Interviewer: The target is the HTH-type transcriptional regulator MgrA from Halanaerobiaceae: MYIEAPIGKWIAKLYKDHDQFVDQLLEKYNLNHSEGNILIYLFRDGDGINQKTLQENLGVDKATISRAIRSLLLKEYLKKETSPTDGRVNLIYLTDKARSRKPLINNIYQEWFRKFLDDISEEDARTVLKTLQKMYQVVQN

The starting minibinder is: MKYKFTKEEIEKLIKLAEELIEKNKDASFKTRLLMQDVLNVLESFKEVGYPEDEAIELVFNLLDRIYKEIPDHSYIEEIMEILEKIRNR

The predicted pose of the binder on its target:
Amino acid sequence: MYIEAPIGKWIAKLYKDHDQFVDQLLEKYNLNHSEGNILIYLFRDGDGINQKTLQENLGVDKATISRAIRSLLLKEYLKKETSPTDGRVNLIYLTDKARSRKPLINNIYQEWFRKFLDDISEEDARTVLKTLQKMYQVVQN
Amino acid sequence: MKYKFTKEEIEKLIKLAEELIEKNKDASFKTRLLMQDVLNVLESFKEVGYPEDEAIELVFNLLDRIYKEIPDHSYIEEIMEILEKIRNR
């Protein structure tokens, strides 16, 4: 047996599949994957953060994050409020619209993962998660 | 149309979902994740107080998929019955 395919190739292919998959399902909510990724992050890790913090945590370029945030503000998924401790800083918050759609948007992302579970054991899924997390810890150094 | 959960109704739904999970630890990995997703959706209803019809339909869809995979349907049927009454309110 040969180990011929680089891990990076498969990460790239799966990343593209993920974004295309969620784009198709997010469309009914007037969202794309860039916007959905922001919402998923805020649902999981909390709102009330500035754009720079969000950009750093998502690992996307400034132009991409700016366009997505502006779009989400216009679509009323997000709102901005001036920081009470620094009037030059705007904090990003989820709206009631975003909160009401949270389970629907979360489910779209869960469906992508669930489609593999007929073919992947629980043990393998946990090993992949653990290994990817370890690899990312090395990158952060 | 408005859906309004009382605090007691939301807590009962969450408790039923927790029992569904507890009683079916031997189900497949996929089925156990579906049950956890039911619980997560119901927990989100506490955040808004008035979930959209589509979120309630999501719970029905998830429960239908679990129903096909487990032998004891009593917790699922009770959750569906409560949600149906609230939907018709």

Designer: Every structure here, and every judgment that binding rises, falls or holds, is computed rather than measured.

Interviewer: The first trial is R32→Y/R65→Q. Binder R32, on helix 2, forms a salt bridge with target E122, while R65, on helix 3, pairs with target E111 near the like-charged R114. Does this improve predicted binding?

Designer: No, it makes it worse. Neither new residue holds a steady contact, although binder F29 picks up target F113. Losing the charge pairs probably hurts, but this trial cannot divide the blame.

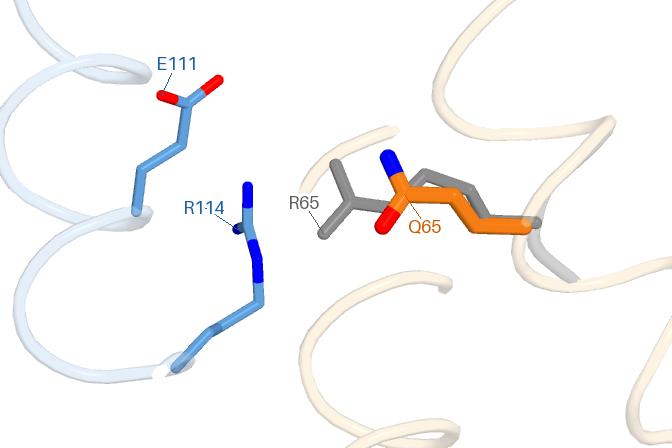
R65→Q beside target E111 and R114, with the old side chain gray, the new one orange and target residues blue. Throughout, dashed lines are the polar contacts of just the one model drawn; only those that persist from model to model count as bonds in the text.

Interviewer: Binder E47, on helix 2, pairs with target K102. E54, on helix 3, pairs with target K28, hydrogen-bonds to Y29 and rests against Y29 and L104. Quick check on E47→Q/E54→K: gain, loss or wash?

Designer: A predicted loss. Q47 only grazes K102, K54 keeps just L104, and binder S44 leaves target P103. Removing acids that face lysines, and adding a positive charge, is the likely cost.

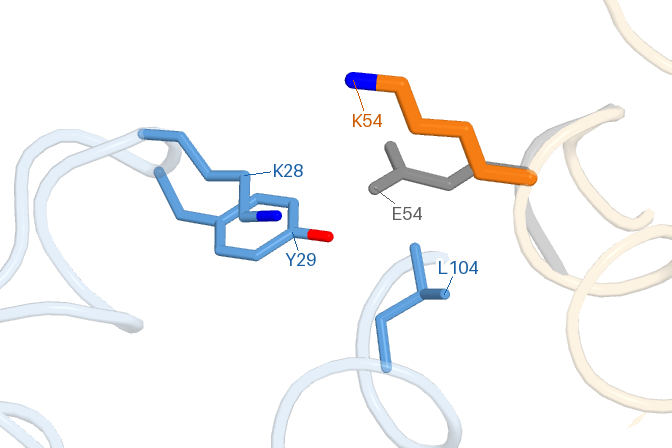
E54→K with target K28, Y29 and L104.

Interviewer: Binder D37, on helix 2, forms a salt bridge with target R114, and the loop residue E52 brushes target S100, R101 and L104. Would D37→V/E52→D be a step backward?

Designer: Yes, modelled binding worsens. V37 merely skims target N107, Q110 and R114, D52 stays marginal, and binder L33 loses target F113. Valine cannot hydrogen-bond with these polar neighbors, which may matter, though the shorter acid could contribute.

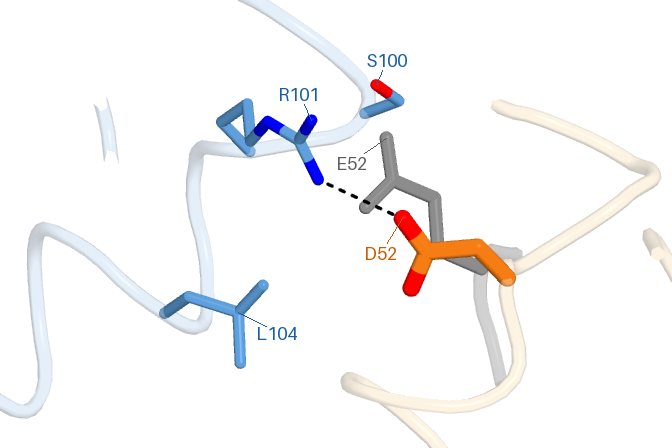
E52→D with target S100, R101 and L104.

Interviewer: Tag R65→K, at the arginine that pairs with target E111, as better, worse or tie.

Designer: A predicted tie. Lysine keeps the salt bridge and still sits near target R114, so the two bases seem interchangeable here. R65 stays.

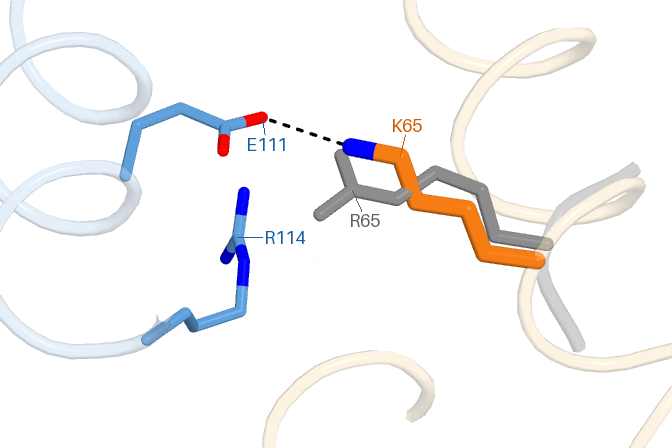
R65→K with target E111 and R114.

Interviewer: Binder D37 pairs with target R114, and S44, further along helix 2, lies against target P103. Claim: D37→S/S44→D beats the reference, our running best. Agree?

Designer: Agree, it is predicted to bind better, and becomes the reference. S37 hydrogen-bonds to target Q110 and R114, while D44 lies against K102 and forms a salt bridge with it. Binder E47 loses K102, and L33 loses target F113. The new polar contacts plausibly outweigh those losses, but neither mutation can be credited alone.

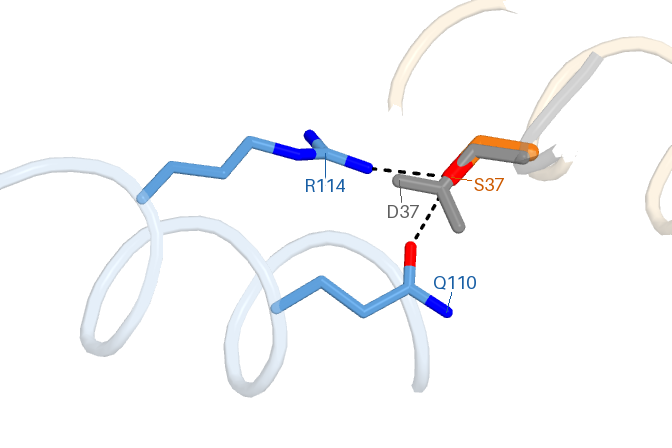
D37→S with target Q110 and R114.

Interviewer: Binder V48, on helix 2, sits against target R99 and S100. Does V48→L improve predicted binding?

Designer: No, it's roughly neutral. Leucine keeps R99 but not S100, so the extra bulk apparently buys nothing. V48 stays.

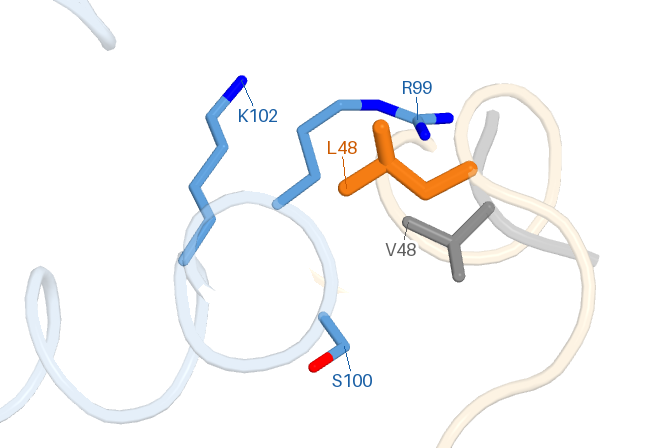
V48→L with target R99, S100 and K102.

Interviewer: Binder E11, on helix 1, has no lasting contact with the target. Is E11→D a gain, loss or wash?

Designer: A computed wash, and it is not kept. Aspartate makes no contact either, and the charge is unchanged.

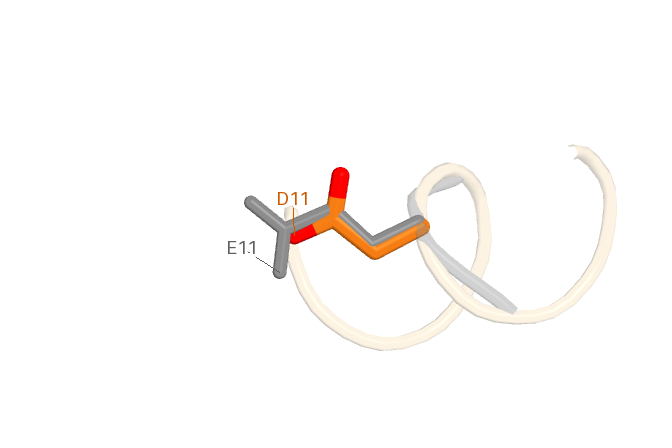
E11→D, with no target residue close enough to draw.

Interviewer: On binder helix 3, A55 grazes target P103 and L104, while E69 has no steady partner. Would A55→I/E69→R be a step backward?

Designer: Yes, predicted binding worsens. Yet I55 packs against P103 and L104, R69 pairs with target D118, and binder F29, K30 and L33 gain contacts around target F113 and R114. The contacts don't explain this loss.

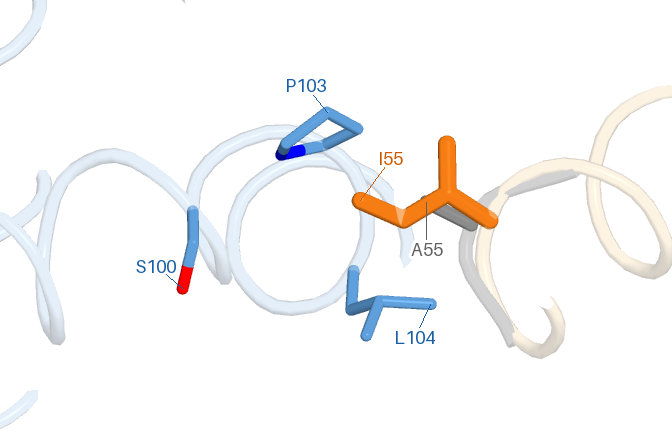
A55→I with target S100, P103 and L104.

Interviewer: Binder K30, on helix 2, lies against target L117 and pairs with D118. L62, on helix 3, lightly touches target N107 and R114. Better, worse or tie for K30→D/L62→T?

Designer: Worse, by prediction. D30 keeps L117 but loses the salt bridge, and T62 has no steady contact. An acid near D118 is a plausible culprit, although the threonine may share responsibility.

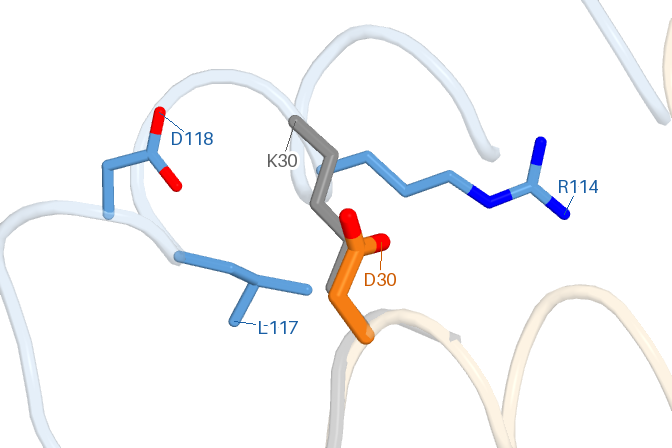
K30→D with target R114, L117 and D118.

Interviewer: Binder E54 engages target K28, Y29 and L104, and A55 skims P103 and L104. Claim: E54→K/A55→I beats the reference. Agree?

Designer: Disagree; it is expected to bind worse. I55 packs against P103 and L104, but K54 again gives up K28 and Y29. That suggests the glutamate matters, although isoleucine at 55 has also appeared in an earlier losing pair.

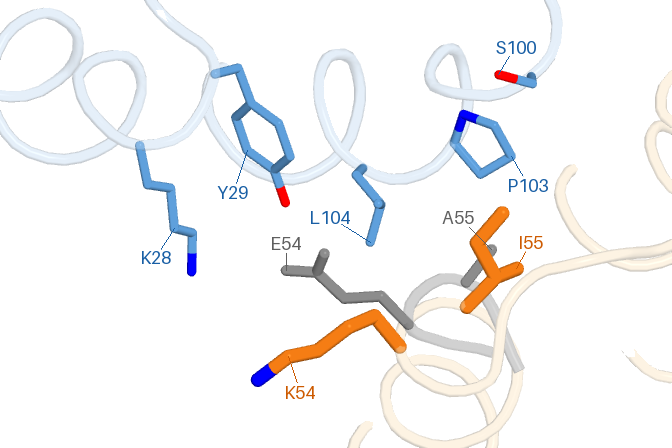
E54→K/A55→I with target K28, Y29, S100, P103 and L104.

Interviewer: Binder D44 rests against target K102 and forms a salt bridge with it. Does D44→N improve predicted binding?

Designer: Yes, and this becomes the reference, with S37 retained. N44 hydrogen-bonds to the backbone of target R99 and packs against P103. Unlike aspartate, its amide can donate a hydrogen bond, and a fixed backbone partner may be worth more than a flexible lysine.

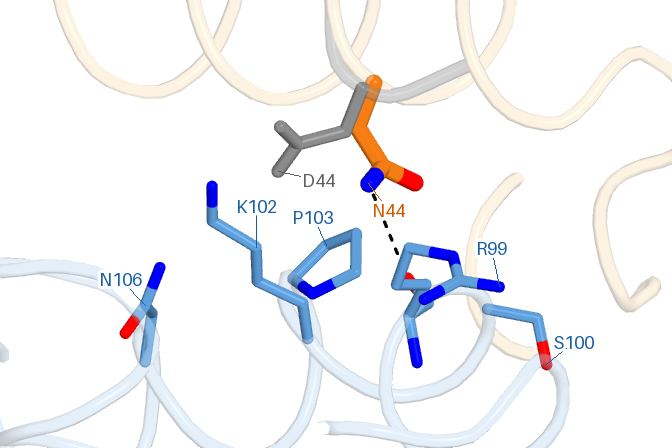
D44→N with target R99, S100, K102, P103 and N106.

Interviewer: On binder helix 2, F29 lies against target L117 and E122, and L34 against R114. Gain, loss or wash for F29→Y/L34→I?

Designer: A predicted wash, so the reference stands. Both replacements keep those partners, probably because their size and character are similar. Binder K30 adds target R114 and L33 adds F113, without evident benefit.

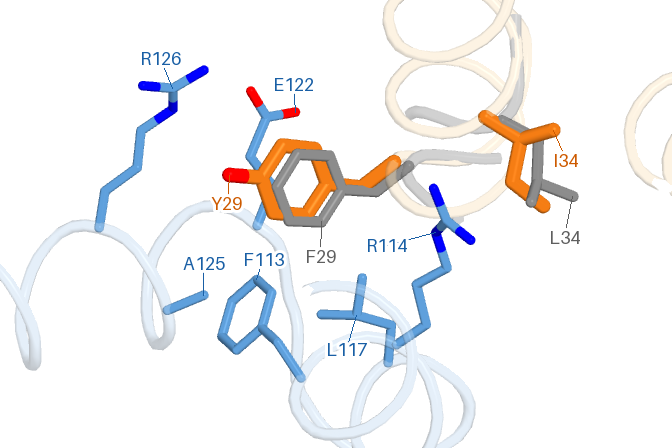
F29→Y/L34→I with target F113, R114, L117, E122, A125 and R126.

Interviewer: Binder A55 now just brushes target L104. Would A55→D be a step backward?

Designer: Yes, modelled binding falls sharply. D55 only grazes target S100 and L104, while binder V48 regains S100. The likely problem is a charge pressed toward a hydrophobic leucine, shedding water without finding a partner.

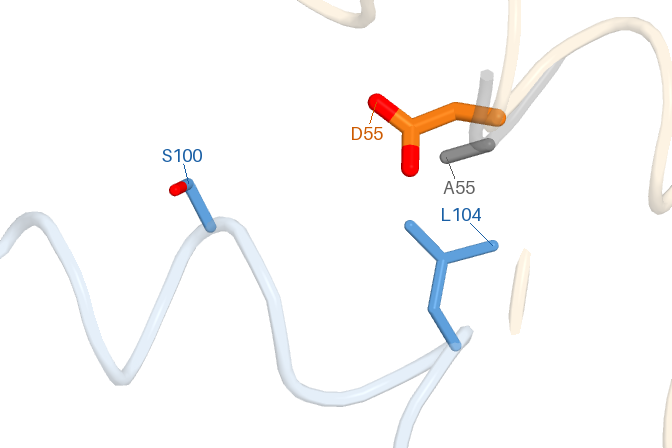
A55→D with target S100 and L104.

Interviewer: Binder F29 contacts target L117 and E122, and in this reference E52 forms a salt bridge with target R101. How would you tag F29→L/E52→L?

Designer: A predicted tie, so neither is kept. L29 holds the same partners, and L52 trades the salt bridge for packing against target S100 and R101. Neither the ring nor the charge looks essential, unless opposite effects cancel.

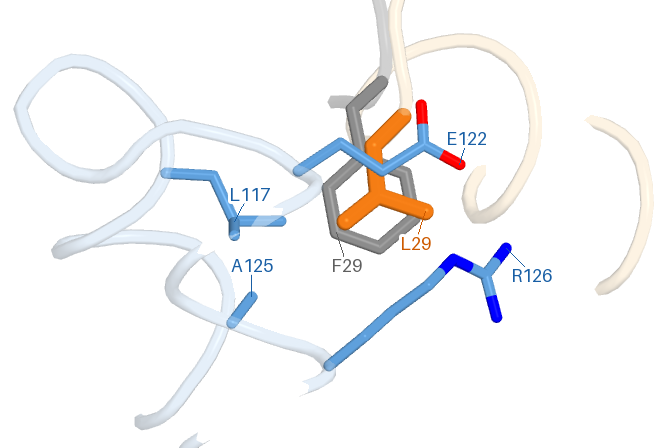
F29→L with target L117, E122, A125 and R126.

Interviewer: Binder L33, on helix 2, makes only glancing contact with target R114 and L117. Claim: L33→I beats the reference. Agree?

Designer: Disagree; it is predicted to bind worse. Isoleucine grazes the same residues, so the contacts offer no explanation. Its branch next to the backbone may suit this helix less well.

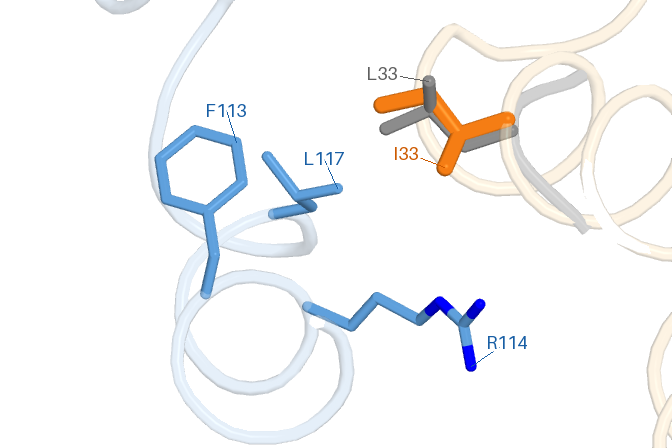
L33→I with target F113, R114 and L117.

Interviewer: Take F29→H/L34→V, where the originals cover target L117 and E122, and R114, respectively. Does it improve predicted binding?

Designer: No, it makes it worse. H29 keeps E122 but loses L117, while V34 still touches R114. Tyrosine and leucine at 29 both kept L117 in variants that tied, so losing that hydrophobic contact may be the cost. The smaller valine could also contribute.

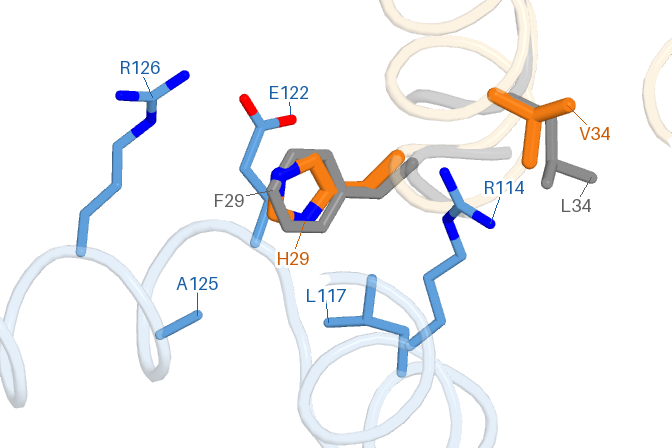
F29→H/L34→V with target R114, L117, E122, A125 and R126.

Interviewer: Binder R65 still pairs with target E111, close to R114. Is R65→Q by itself a gain, loss or wash?

Designer: A computed wash, and R65 stays. Q65 has no steady contact, and binder S37 loses its hydrogen bond to R114. Perhaps relief from R114's repulsion offsets the lost attraction. This points toward R32→Y as the trouble in the first trial, though the reference has changed since then.

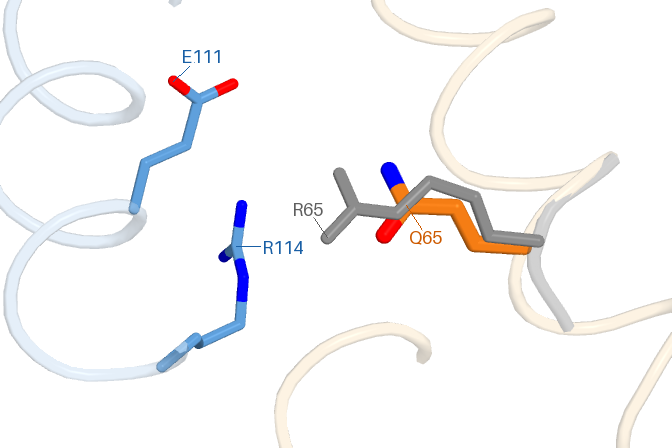
R65→Q with target E111 and R114.

Interviewer: Binder L58, on helix 3, nestles against target P103, L104 and N107. Would L58→I be a step backward?

Designer: Yes, a large one in the predictions. I58 keeps L104 and N107 but loses P103. The two side chains are equally large, so this spot probably depends on leucine's shape.

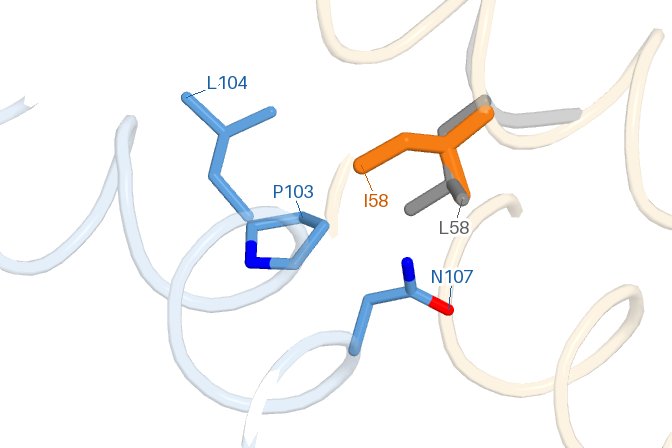
L58→I with target P103, L104 and N107.

Interviewer: Binder L33 skims target R114 and L117, and L34 lies against R114. Better, worse or tie for L33→F/L34→R?

Designer: Worse, as modelled. F33 packs against target Q110, F113, R114 and L117, binder F29 adds target S121 and A125, and K30 adds R114. Binder R65 is no longer close to R114, but R34 now presses a positive charge against it. That repulsion may outweigh the added packing, though the phenylalanine could itself be a poor fit.

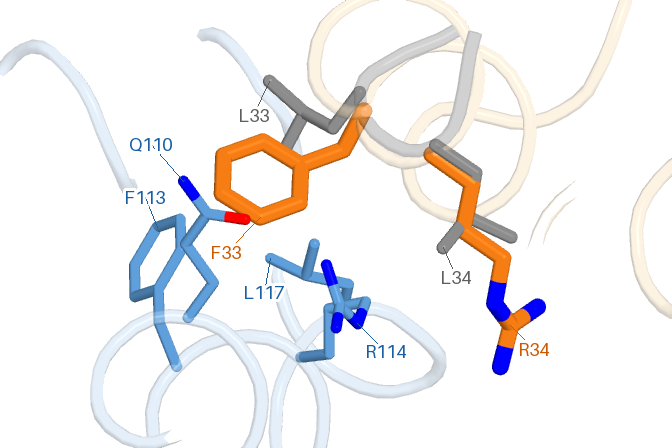
L33→F/L34→R with target Q110, F113, R114 and L117.

Interviewer: Which design comes out best overall?

Designer: The one carrying D37→S/S44→N, reached by way of D44. It is predicted to bind far better than the start, with a confidently modelled interface: MKYKFTKEEIEKLIKLAEELIEKNKDASFKTRLLMQSVLNVLENFKEVGYPEDEAIELVFNLLDRIYKEIPDHSYIEEIMEILEKIRNR

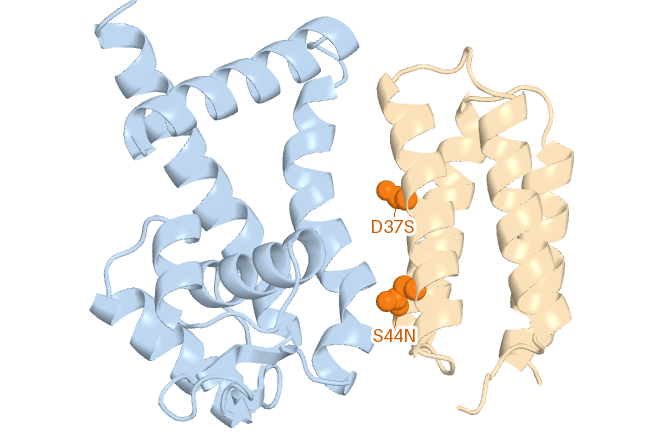
The final complex, with the target pale blue, the binder pale orange and side chains that differ from the start as orange spheres.

Interviewer: What does this target want from a binder?

Designer: The predictions favor a close fit from binder helices 2 and 3 around target P103 and L104, with leucine at 58, a small alanine at 55 and asparagine at 44 reaching the R99 backbone. They also favor serine at 37, facing target Q110 and R114, and hydrophobic side chains at 29 and 34, against L117 and R114.

Charge matching appears useful at binder E54, K30 and R32, opposite target K28, D118 and E122, although that evidence comes from paired mutations. Positions 48 and 65, and probably 52, are more forgiving.

The predictions disfavor aspartate at 55 and isoleucine at 58 most strongly, and also isoleucine at 33. Less certainly, they argue against reversing the charge at 30 or 54, histidine at 29 and arginine at 34. Extra contacts alone do not reliably raise predicted binding.